Side-chain replacements in an antibody Fv against a Tissierellia metal-dependent transcriptional regulator

A helical glutamate, met by the tip of the antibody's CDR-H3 loop, was the landmark of this site on the metal-dependent transcriptional regulator from a Tissierellia bacterium. Every structure and binding outcome described here was predicted by computer rather than measured.

Target: MKLYESAEDYLETILMLSEELEQVRSVDVANKMSFSKASVSVAMKKLREQNLVEFDSDGGIHLLPKGREIAERVYQKHMAIARFLRQIGVDPVTATQEACKIEHDISEDTFLKLIAHSQAIEEMKNS

Starting Fv: VH: EVQLVESGGGLVKPGGSLKLSCAASGFYFILYSMSWVRQTPEKRLEWVATIEQYENEIYYPDSVKGRFTISRDNAKNSLYLQMSSLRSEDTAMYYCARIFAHSKKYPRFYYWGQGTSVTVSS VL: EIVLTQSPALMAASPGEKVTITCSVSLSSSGSKFFWYQQKSETSPKPWIYGKSKLESGVPVRFSGSGSGTSYSLTISSMEAEDAATYYCQQNYDNRSTFGGGTKLEIK

Co-folded model of the target and the binder:
């Protein structure tokens, strides 16, 4: 239930969709996240009030600079955890799905230690 | 807030050496590929070096390959450029840049520092 | 070795005029990526357009990008005083980047 309802997950989804679509609309976000139109509408209102997104006259969603930095940060954390999971033998699809769940439930310090270990594994492979 | 602060620029004679530094803050430095880009007195932009985090890959254009070395210290959130065998055409403002490269689809220089000036002159 | 040639090197436009800046690429390569940057005096360049036509966050909608193959353009539908700047195109292919020579755009 909570997996995709955080403000950070909405911002990440908008970022990913903006690389796939010419224009991102609330319906695209709802479809991607499998959420109701009502839930997405409430979330978009909050993000706009926080100056994280804006809407153009055609209803297109655009990340504002602060929203984009949050989206990129969340995306990079998810990709880094997914990479670690693949390094320990998790299949790519499962690694991507479970990286999001893991990111939500671990502390900042744990995340940084995990990434440092992931980098050490890569350095061993390249030496 | 993302900040990139370059230092170490100065005046150096041809054939000399100089080491530039870039202090990064406001983001997880270890997760990002980083680059040096320079702007000549004629206002031309030139990519100088890139260092990737995960693949430990380093790239240079032919104009500086063998003379410049990019490196990073993730514990200190710092990026470096060791320059040697400097020539007058290396005179430029040197920028540290963070790459915006989520899925390798649109890698570009997204955040830039304010630059540090290097002058190679006798 | 991919060379980008921008045209014109210098131009001026009155408020409200349509502005088009072009960038020619010496060799069309499968998988190359294309970008635009805006630079104002005494500041570092800012990302402006990516993926040839996508606006970076915070870029006014009067800007647009287009092109394919060896020819790309940046267009301002209605010039405003704040758009006076130098614009650079950039390509990335096989982890190597080159920039165009820049187009300085002034307000009349």
């Amino acid at each position: 239930m909570k997996l995709y309802e955080s403000a950070e997950d909405y911002l990440e989804t908008i970022l990913m969709l903006s690389e796939e679509l010419e224009q991102v609309r609330s319906v695209d976000v709802a479809n991607k996240m499998s959420f109701s139109k009502a839930s997405v509408s409430v979330a978009m209102k909050k993000l706009r009030e926080q100056n994280l997104v804006e809407f153009d006259s055609d209803g297109g969603i655009h990340l504002l600079p602060k929203g984009r930095e949050i989206a990129e940060r969340v995306y990079q954390k998810h990709m880094a955890i997914a990479r670690f999971l693949r390094q320990i033998g998790v299949d790519p699809v499962t690694a991507t799905q479970e990286a999001c769940k893991i990111e939500h439930d671990i502390s900042e310090d744990t995340f940084l230690k995990l990434i440092a270990h992931s980098q050490a594994i890569e350095e061993m492979k390249n030496s | 807030e993302v900040q990139l602060v370059e230092s170490g620029g100065g005046l150096v004679k041809p054939g000399g050496s100089l080491k530039l530094s870039c202090a990064a803050s406001g983001f997880y430095f270890i997760l990002y590929s980083m680059s040096w880009v320079r702007q000549t007195p004629e206002k031309r932009l030139e990519w100088v070096a890139t260092i990737e985090q995960y693949e430990n890959e380093i790239y240079y254009p032919d104009s500086v390959k063998g003379r410049f070395t990019i490196s990073r210290d993730n514990a200190k959130n710092s990026l470096y450029l060791q320059m040697s065998s400097l020539r007058s055409e290396d005179t430029a403002m040197y920028y540290c840049a963070r790459i915006f490269a989520h899925s390798k689809k649109y890698p570009r220089f997204y955040y830039w520092g304010q630059g540090t000036s290097v002058t190679v002159s006798s | 070795e991919i060379v980008l040639t921008q045209s014109p090197a210098l131009m001026a436009a009155s408020p409200g005029e349509k502005v088009t800046i072009t960038c020619s690429v010496s060799l069309s390569s499968s998988g190359s990526k294309f970008f635009w940057y805006q630079q104002k005096s005494e500041t570092s360049p800012k990302p402006w357009i990516y993926g040839k036509s996508k606006l970076e966050s915070g870029v006014p909608v009067r800007f647009s990008g287009s092109g394919s193959g060896t020819s790309y353009s940046l267009t301002i539908s209605s010039m405003e005083a704040e758009d006076a700047a130098t614009y650079y195109c950039q390509q990335n292919y096989d982890n190597r980047s080159t920039f165009g020579g820049g187009t300085k755009l002034e307000i009349k």

H: and L: mark the antibody's heavy and light chains, and unprefixed residues belong to the target. Numbering is sequential along each chain and follows no antibody scheme. The baseline is the best design so far, initially the starting Fv.

1. The first trial was H:p.Tyr32Lys/H:p.Tyr111Arg/L:p.Lys54Ser. H:Tyr32 had rested against Glu72, H:Tyr111 had grazed Glu69, and L:Lys54 had hydrogen-bonded to the backbone of Ser18 and Leu21. The variant ranked far below the baseline and had no reliable binding pose. Positive charges near glutamates can look attractive, but here they apparently could not make up for the aromatic packing and backbone bonds that were given up.

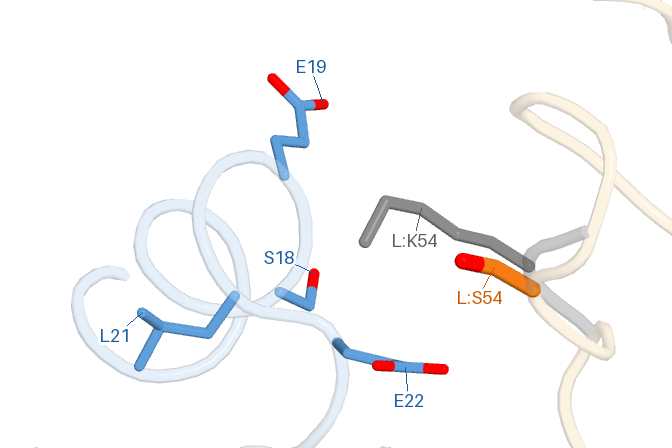
L:p.Lys54Ser is overlaid on the baseline pose, with the old side chain gray, the new one orange, and target Ser18, Glu19, Leu21 and Glu22 blue. Each close-up shows one of several predicted models, with close polar atoms joined by dashes; the discussion ignores those that don't recur across predictions.

2. H:p.Gly26Thr/H:p.Tyr106Gln changed a CDR-H1 glycine with no lasting target contact and a CDR-H3 tyrosine that lay against Glu19. The ranking was essentially unchanged, and the baseline stayed. H:Thr26 found no partner, while H:Gln106 still leaned on Glu19, suggesting that this contact did not need a ring. Elsewhere, salt bridges formed from H:Glu55 to Arg83 and from H:Arg108 to Glu19, and H:Ser103 lost its hydrogen bond to Glu19.

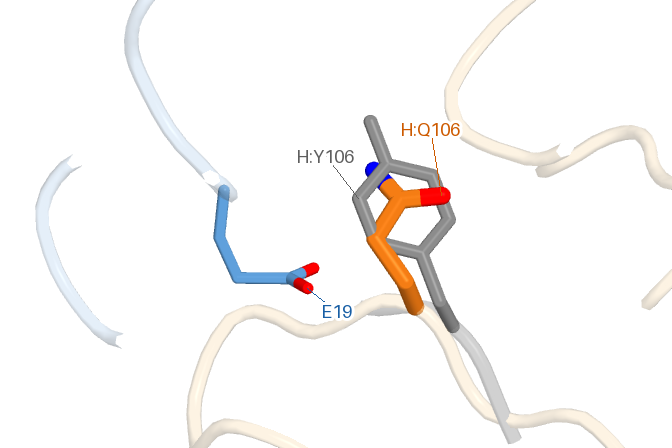
H:p.Tyr106Gln is shown beside target Glu19.

3. Before H:p.Leu31Gly/L:p.Ser57Lys, H:Leu31 had touched Phe111, and L:Ser57 had sat against Leu64 and Pro65 while hydrogen-bonding to the Leu63 backbone. Predicted affinity decreased, and the Fv could not be placed with confidence. Glycine removes a hydrophobic side chain and loosens a loop, while lysine may have been too long for the serine's niche, so either could have been responsible.

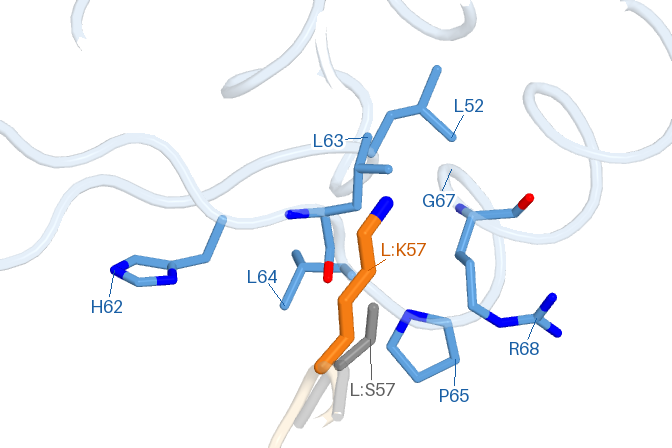
L:p.Ser57Lys is overlaid on the baseline pose near target Leu63, Leu64, Pro65 and Arg68.

4. Next came H:p.Tyr28Asp/H:p.Tyr32Arg/L:p.Tyr50Gln. H:Tyr28 had lain across Arg73, Glu108 and Leu112, with a hydrogen bond to Glu108. H:Tyr32 had contacted Glu72, and framework L:Tyr50 had brushed Ser18. The set was predicted to destabilize the complex severely, leaving no trustworthy pose. Removing both tyrosine rings from these CDR-H1 positions plausibly cost packing, and the aspartate may also have been repelled by Glu108.

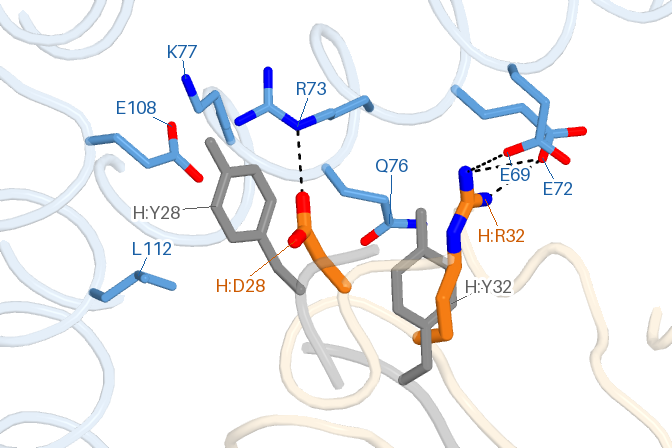
H:p.Tyr28Asp/H:p.Tyr32Arg is shown with target Glu72, Arg73, Glu108 and Leu112.

5. H:p.Leu31Tyr/H:p.Ile99Leu/H:p.Tyr106Pro altered the leucine on Phe111, an isoleucine at the fringe of Glu72 and the tyrosine on Glu19. Predicted affinity fell sharply. With no dependable pose, the cause remained a guess: tyrosine may have been too bulky at H:31, or proline may have distorted the CDR-H3 backbone.

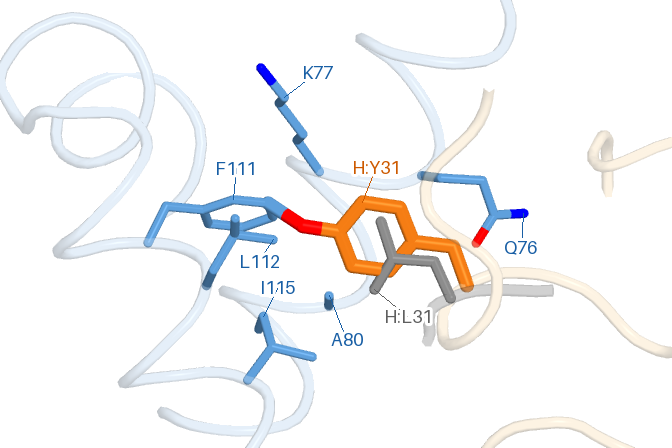
H:p.Leu31Tyr is shown among target Gln76, Ala80, Phe111 and Ile115.

6. The single replacement H:p.Leu31Asp put a carboxylate of similar size in place of the leucine touching Phe111. It ranked far lower, and no convincing pose emerged. This time the loss could be assigned to one position. The leucine had faced a largely nonpolar patch around Ala80, Phe111 and Ile115, where aspartate would probably have had to shed its water for little in return.

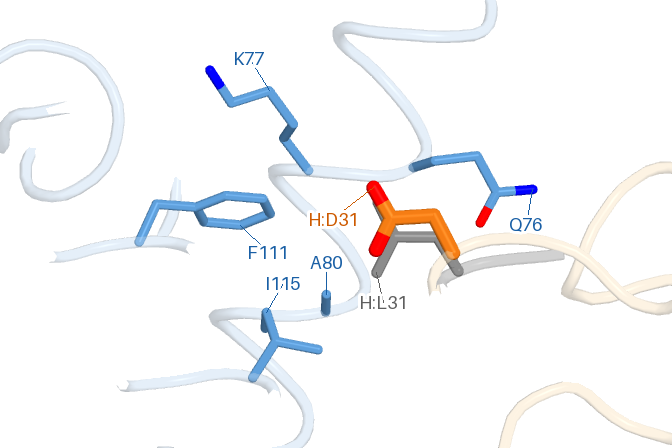
H:p.Leu31Asp is overlaid on the baseline pose near target Ala80, Phe111 and Ile115.

7. H:p.Tyr32Arg/H:p.Ile99Ala/H:p.Lys105Arg replaced the tyrosine against Glu72, the isoleucine that just reached the same glutamate, and a lysine hydrogen-bonded to the Glu19 backbone. The variant ranked lower, with a pose too uncertain to interpret. Every variant with a basic residue at H:32 had now fared poorly. That hinted that the ring mattered more than a complementary charge, although the position was never changed alone.

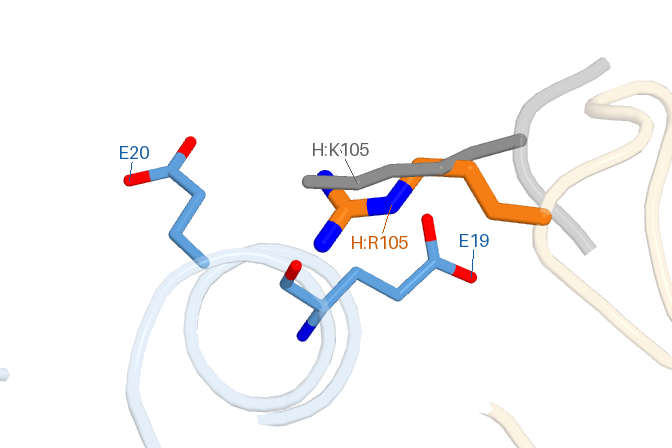
H:p.Lys105Arg is overlaid on the baseline pose beside target Glu19 and Glu20.

8. In H:p.Gln53Asp/H:p.Tyr106Leu, the CDR-H2 glutamine had lacked a consistent partner, and the tyrosine had rested on Glu19. The pair was predicted to stabilize the complex and entered the baseline. H:Asp53 formed a salt bridge with Arg83, and H:Leu106 preserved the Glu19 contact. In CDR-H1, H:Tyr28 reached Phe111, H:Leu31 reached Ala80 and H:Tyr32 hydrogen-bonded to Glu72, while neighboring H:Tyr54 left Ala80. Pairing an idle position with the target's arginine was the likeliest benefit, but neither replacement was tested separately.

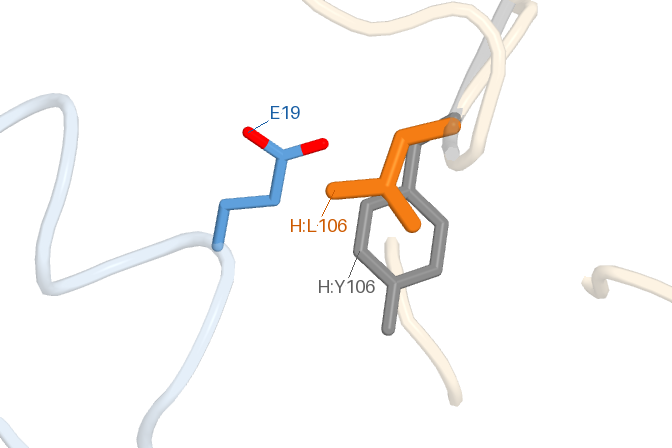
H:p.Tyr106Leu is shown next to target Glu19.

9. H:p.Phe100Asp/L:p.Tyr50Arg exchanged aromatic residues for charged ones. H:Phe100 had nestled against Leu15, Arg68 and Glu72, whereas L:Tyr50 had only skimmed Ser18. Predicted affinity decreased. H:Asp100 made a salt bridge with Arg68, and L:Arg50 paired with Glu19 and bonded to the Ser18 backbone. However, the aspartate also sat near Glu19 and Glu72, H:Lys104 approached Arg83, and the hydrogen bonds from H:Tyr32 to Glu72 and from L:Lys54 to Leu21 disappeared. Repulsion and lost packing seemed to outweigh the new salt bridges.

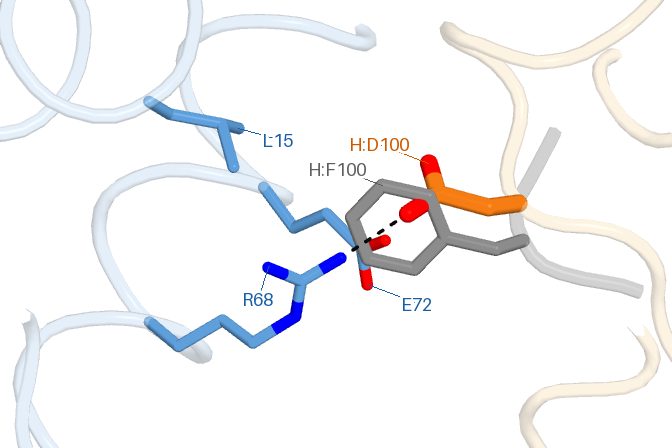
H:p.Phe100Asp is shown with target Leu15, Arg68 and Glu72.

10. Going into H:p.Tyr28Phe/H:p.Ser103Thr, H:Tyr28 had contacted Arg73, Lys77, Phe111 and Leu112 and hydrogen-bonded to Glu108, while H:Ser103 had bonded to Glu19. The design ranked below the baseline. H:Phe28 lay against only Arg73 and Glu108, without the hydrogen bond, and H:Thr103 scarcely reached Glu19. H:Leu31 also withdrew from Ala80 and Ile115, and H:Tyr32 lost its bond to Glu72. In this combination, conservative replacements appeared to loosen both loops.

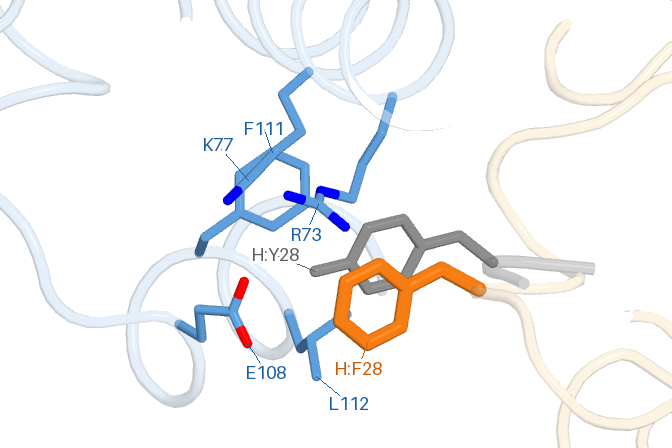
H:p.Tyr28Phe is shown with target Arg73, Lys77, Glu108, Phe111 and Leu112.

11. H:p.Tyr28Phe/H:p.Tyr110Arg again removed the hydroxyl near Glu108, and also replaced a tyrosine that had lain against Arg68 and hydrogen-bonded to it. Predicted affinity dropped steeply, and no credible pose remained. Setting an arginine opposite Arg68 was the more obvious suspect, since it could turn a close contact into repulsion.

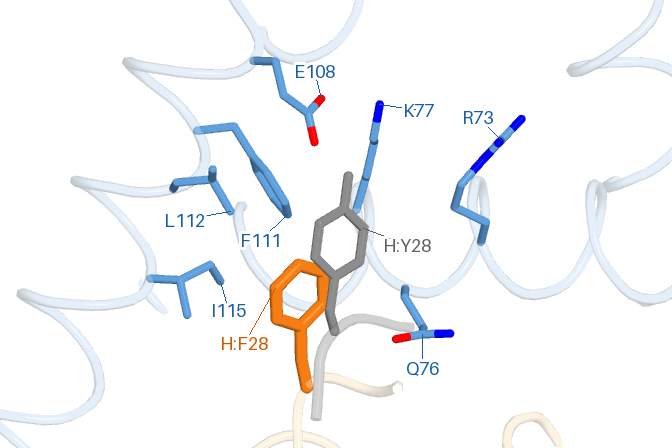
H:p.Tyr28Phe is shown near target Arg73, Gln76, Glu108 and Phe111.

12. H:p.Tyr54Gln/H:p.Tyr110Met replaced the CDR-H2 tyrosine spanning Arg83, Ser118, Gln119 and Glu122, along with the tyrosine on Arg68. This was predicted to destabilize the complex greatly, and the new contacts could not be established. Each ring had offered an arginine a broad, rigid surface, which flexible glutamine and methionine may have failed to reproduce.

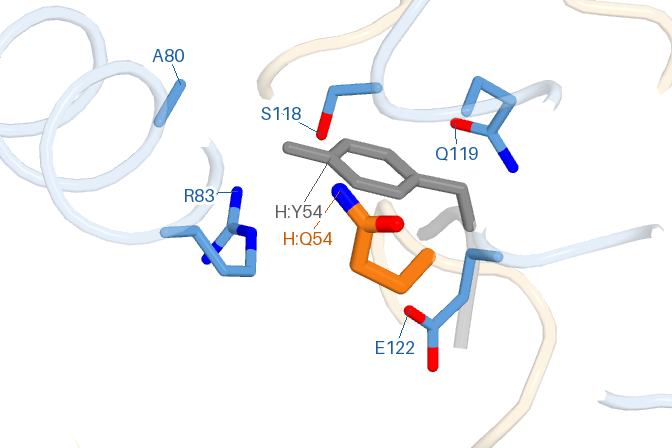
H:p.Tyr54Gln is shown with target Arg83, Ser118, Gln119 and Glu122.

13. H:p.Tyr28Phe/H:p.Ile30Phe/H:p.His102Ile changed the tyrosine bonded to Glu108, an isoleucine touching Ile115 and Gln119, and a histidine resting on Tyr75. Predicted affinity increased, and all three replacements were carried forward. In a shifted pose, H:Phe28 contacted Arg73, Gln76 and Phe111, with a backbone hydrogen bond to Gln76. H:Phe30 kept the isoleucine's partners and added a backbone bond to Arg83, while H:Ile102 spread across Leu15, Met16, Glu19 and Tyr75. H:Tyr32 gained a bond to Gln76 and H:Arg108 a salt bridge with Glu19, although H:Ser103 lost its Glu19 bond, H:Leu31 left Ile115 and H:Tyr54 left Gln119. Fuller hydrophobic packing probably helped. Since H:Phe28 had also appeared in lower-ranked variants, it may have depended on its companions or merely been tolerated.

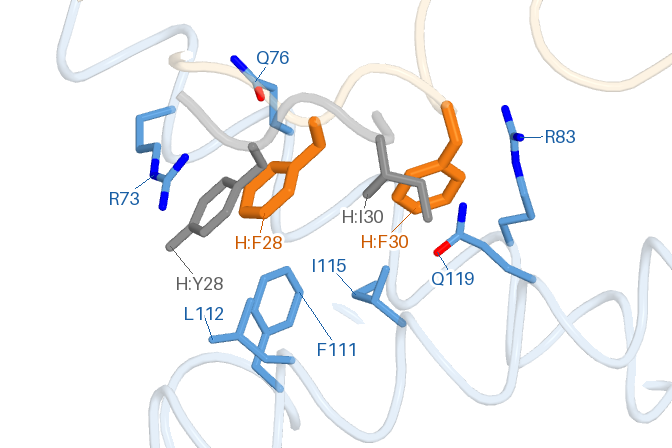
H:p.Tyr28Phe/H:p.Ile30Phe is shown with target Gln76, Arg83, Phe111, Ile115 and Gln119.

14. H:p.Glu52Asp shortened an acidic CDR-H2 side chain that had made no persistent contact with the target. The variant ranked higher and became the baseline. H:Asp52 had no regular target partner either, and the only gain was a hydrogen bond from L:Tyr50 to Ser18. The contacts did not readily explain the result, though an indirect effect on loop shape was possible.

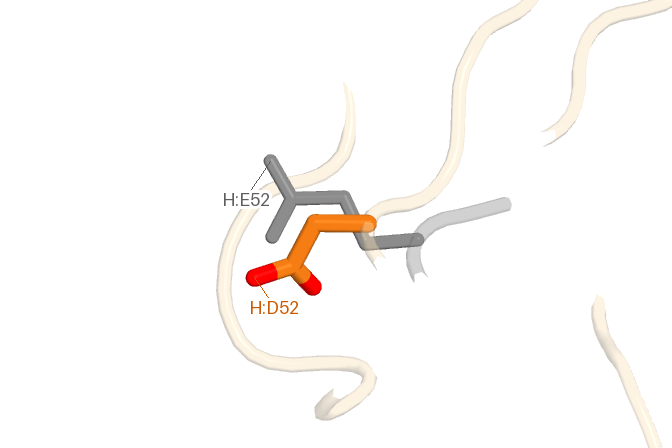
H:p.Glu52Asp is shown with no target residue near enough to draw.

15. Before H:p.Glu55Asp/L:p.Ser57Phe, H:Glu55 had grazed Asn126, and L:Ser57 had touched Arg68 while bonding to the Leu63 backbone. Predicted affinity decreased sharply. H:Asp55 had no lasting contact, and L:Phe57 lay on Leu64 and Pro65 without the serine's hydrogen bond. H:Phe30 also lost Ala80, H:Ile102 lost Met16, and H:Tyr32 lost its bond to Glu72. A bulky ring at this edge may have nudged the whole Fv out of position, though the shorter acid could have contributed.

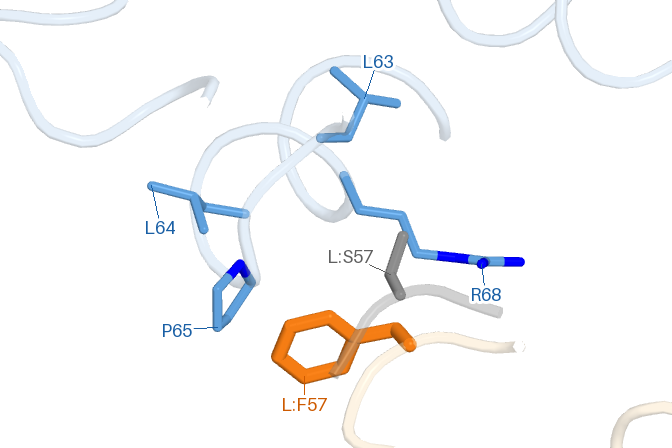
L:p.Ser57Phe is shown with target Leu63, Leu64, Pro65 and Arg68.

The best design overall came from trial 14 and carried H:p.Tyr28Phe/H:p.Ile30Phe/H:p.Glu52Asp/H:p.Gln53Asp/H:p.His102Ile/H:p.Tyr106Leu. It ranked far above the starting Fv, and its interface was predicted with moderate confidence.

Final Fv: VH: EVQLVESGGGLVKPGGSLKLSCAASGFFFFLYSMSWVRQTPEKRLEWVATIDDYENEIYYPDSVKGRFTISRDNAKNSLYLQMSSLRSEDTAMYYCARIFAISKKLPRFYYWGQGTSVTVSS VL: EIVLTQSPALMAASPGEKVTITCSVSLSSSGSKFFWYQQKSETSPKPWIYGKSKLESGVPVRFSGSGSGTSYSLTISSMEAEDAATYYCQQNYDNRSTFGGGTKLEIK

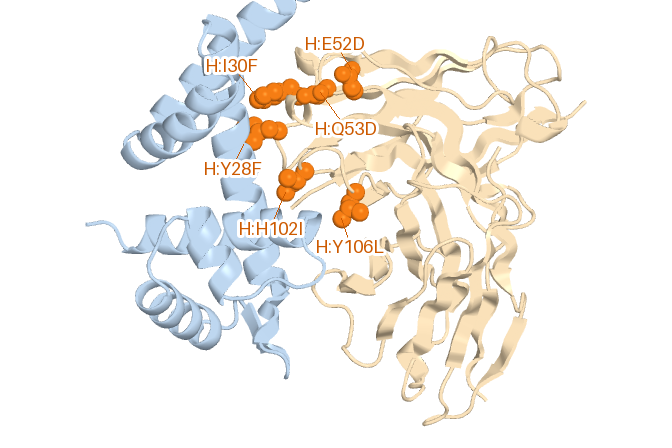
The whole final complex is shown with the target pale blue, the Fv pale orange, and side chains that differ from the start as orange spheres.

Against this target, the predictions favored hydrophobic side chains on two helical patches. H:Phe28, H:Phe30 and H:Leu31 covered the surface around Met79, Ala80, Phe111, Leu112 and Ile115, while H:Phe100 and H:Ile102 covered Leu15, Met16 and Tyr75. Around these patches, the favored designs kept tyrosines at H:32 for Glu72 and Gln76, at H:54 for Arg83, and at H:110 for Arg68. They paired H:Asp53 with Arg83, H:Arg98 with Glu72 and H:Arg108 with Glu19, and held the target backbone through L:Lys54 and a small L:Ser57. H:106 accommodated leucine or glutamine, and aspartate was preferred to glutamate at H:52.

The clearest thing to avoid was an acid at H:31. On the weaker evidence of combined replacements, the predictions also disfavored basic residues at H:32 or H:110, acids at H:28 or H:100, and large side chains at L:57. Overall, they favored adding a charge at an unused position over trading a well-packed ring for one.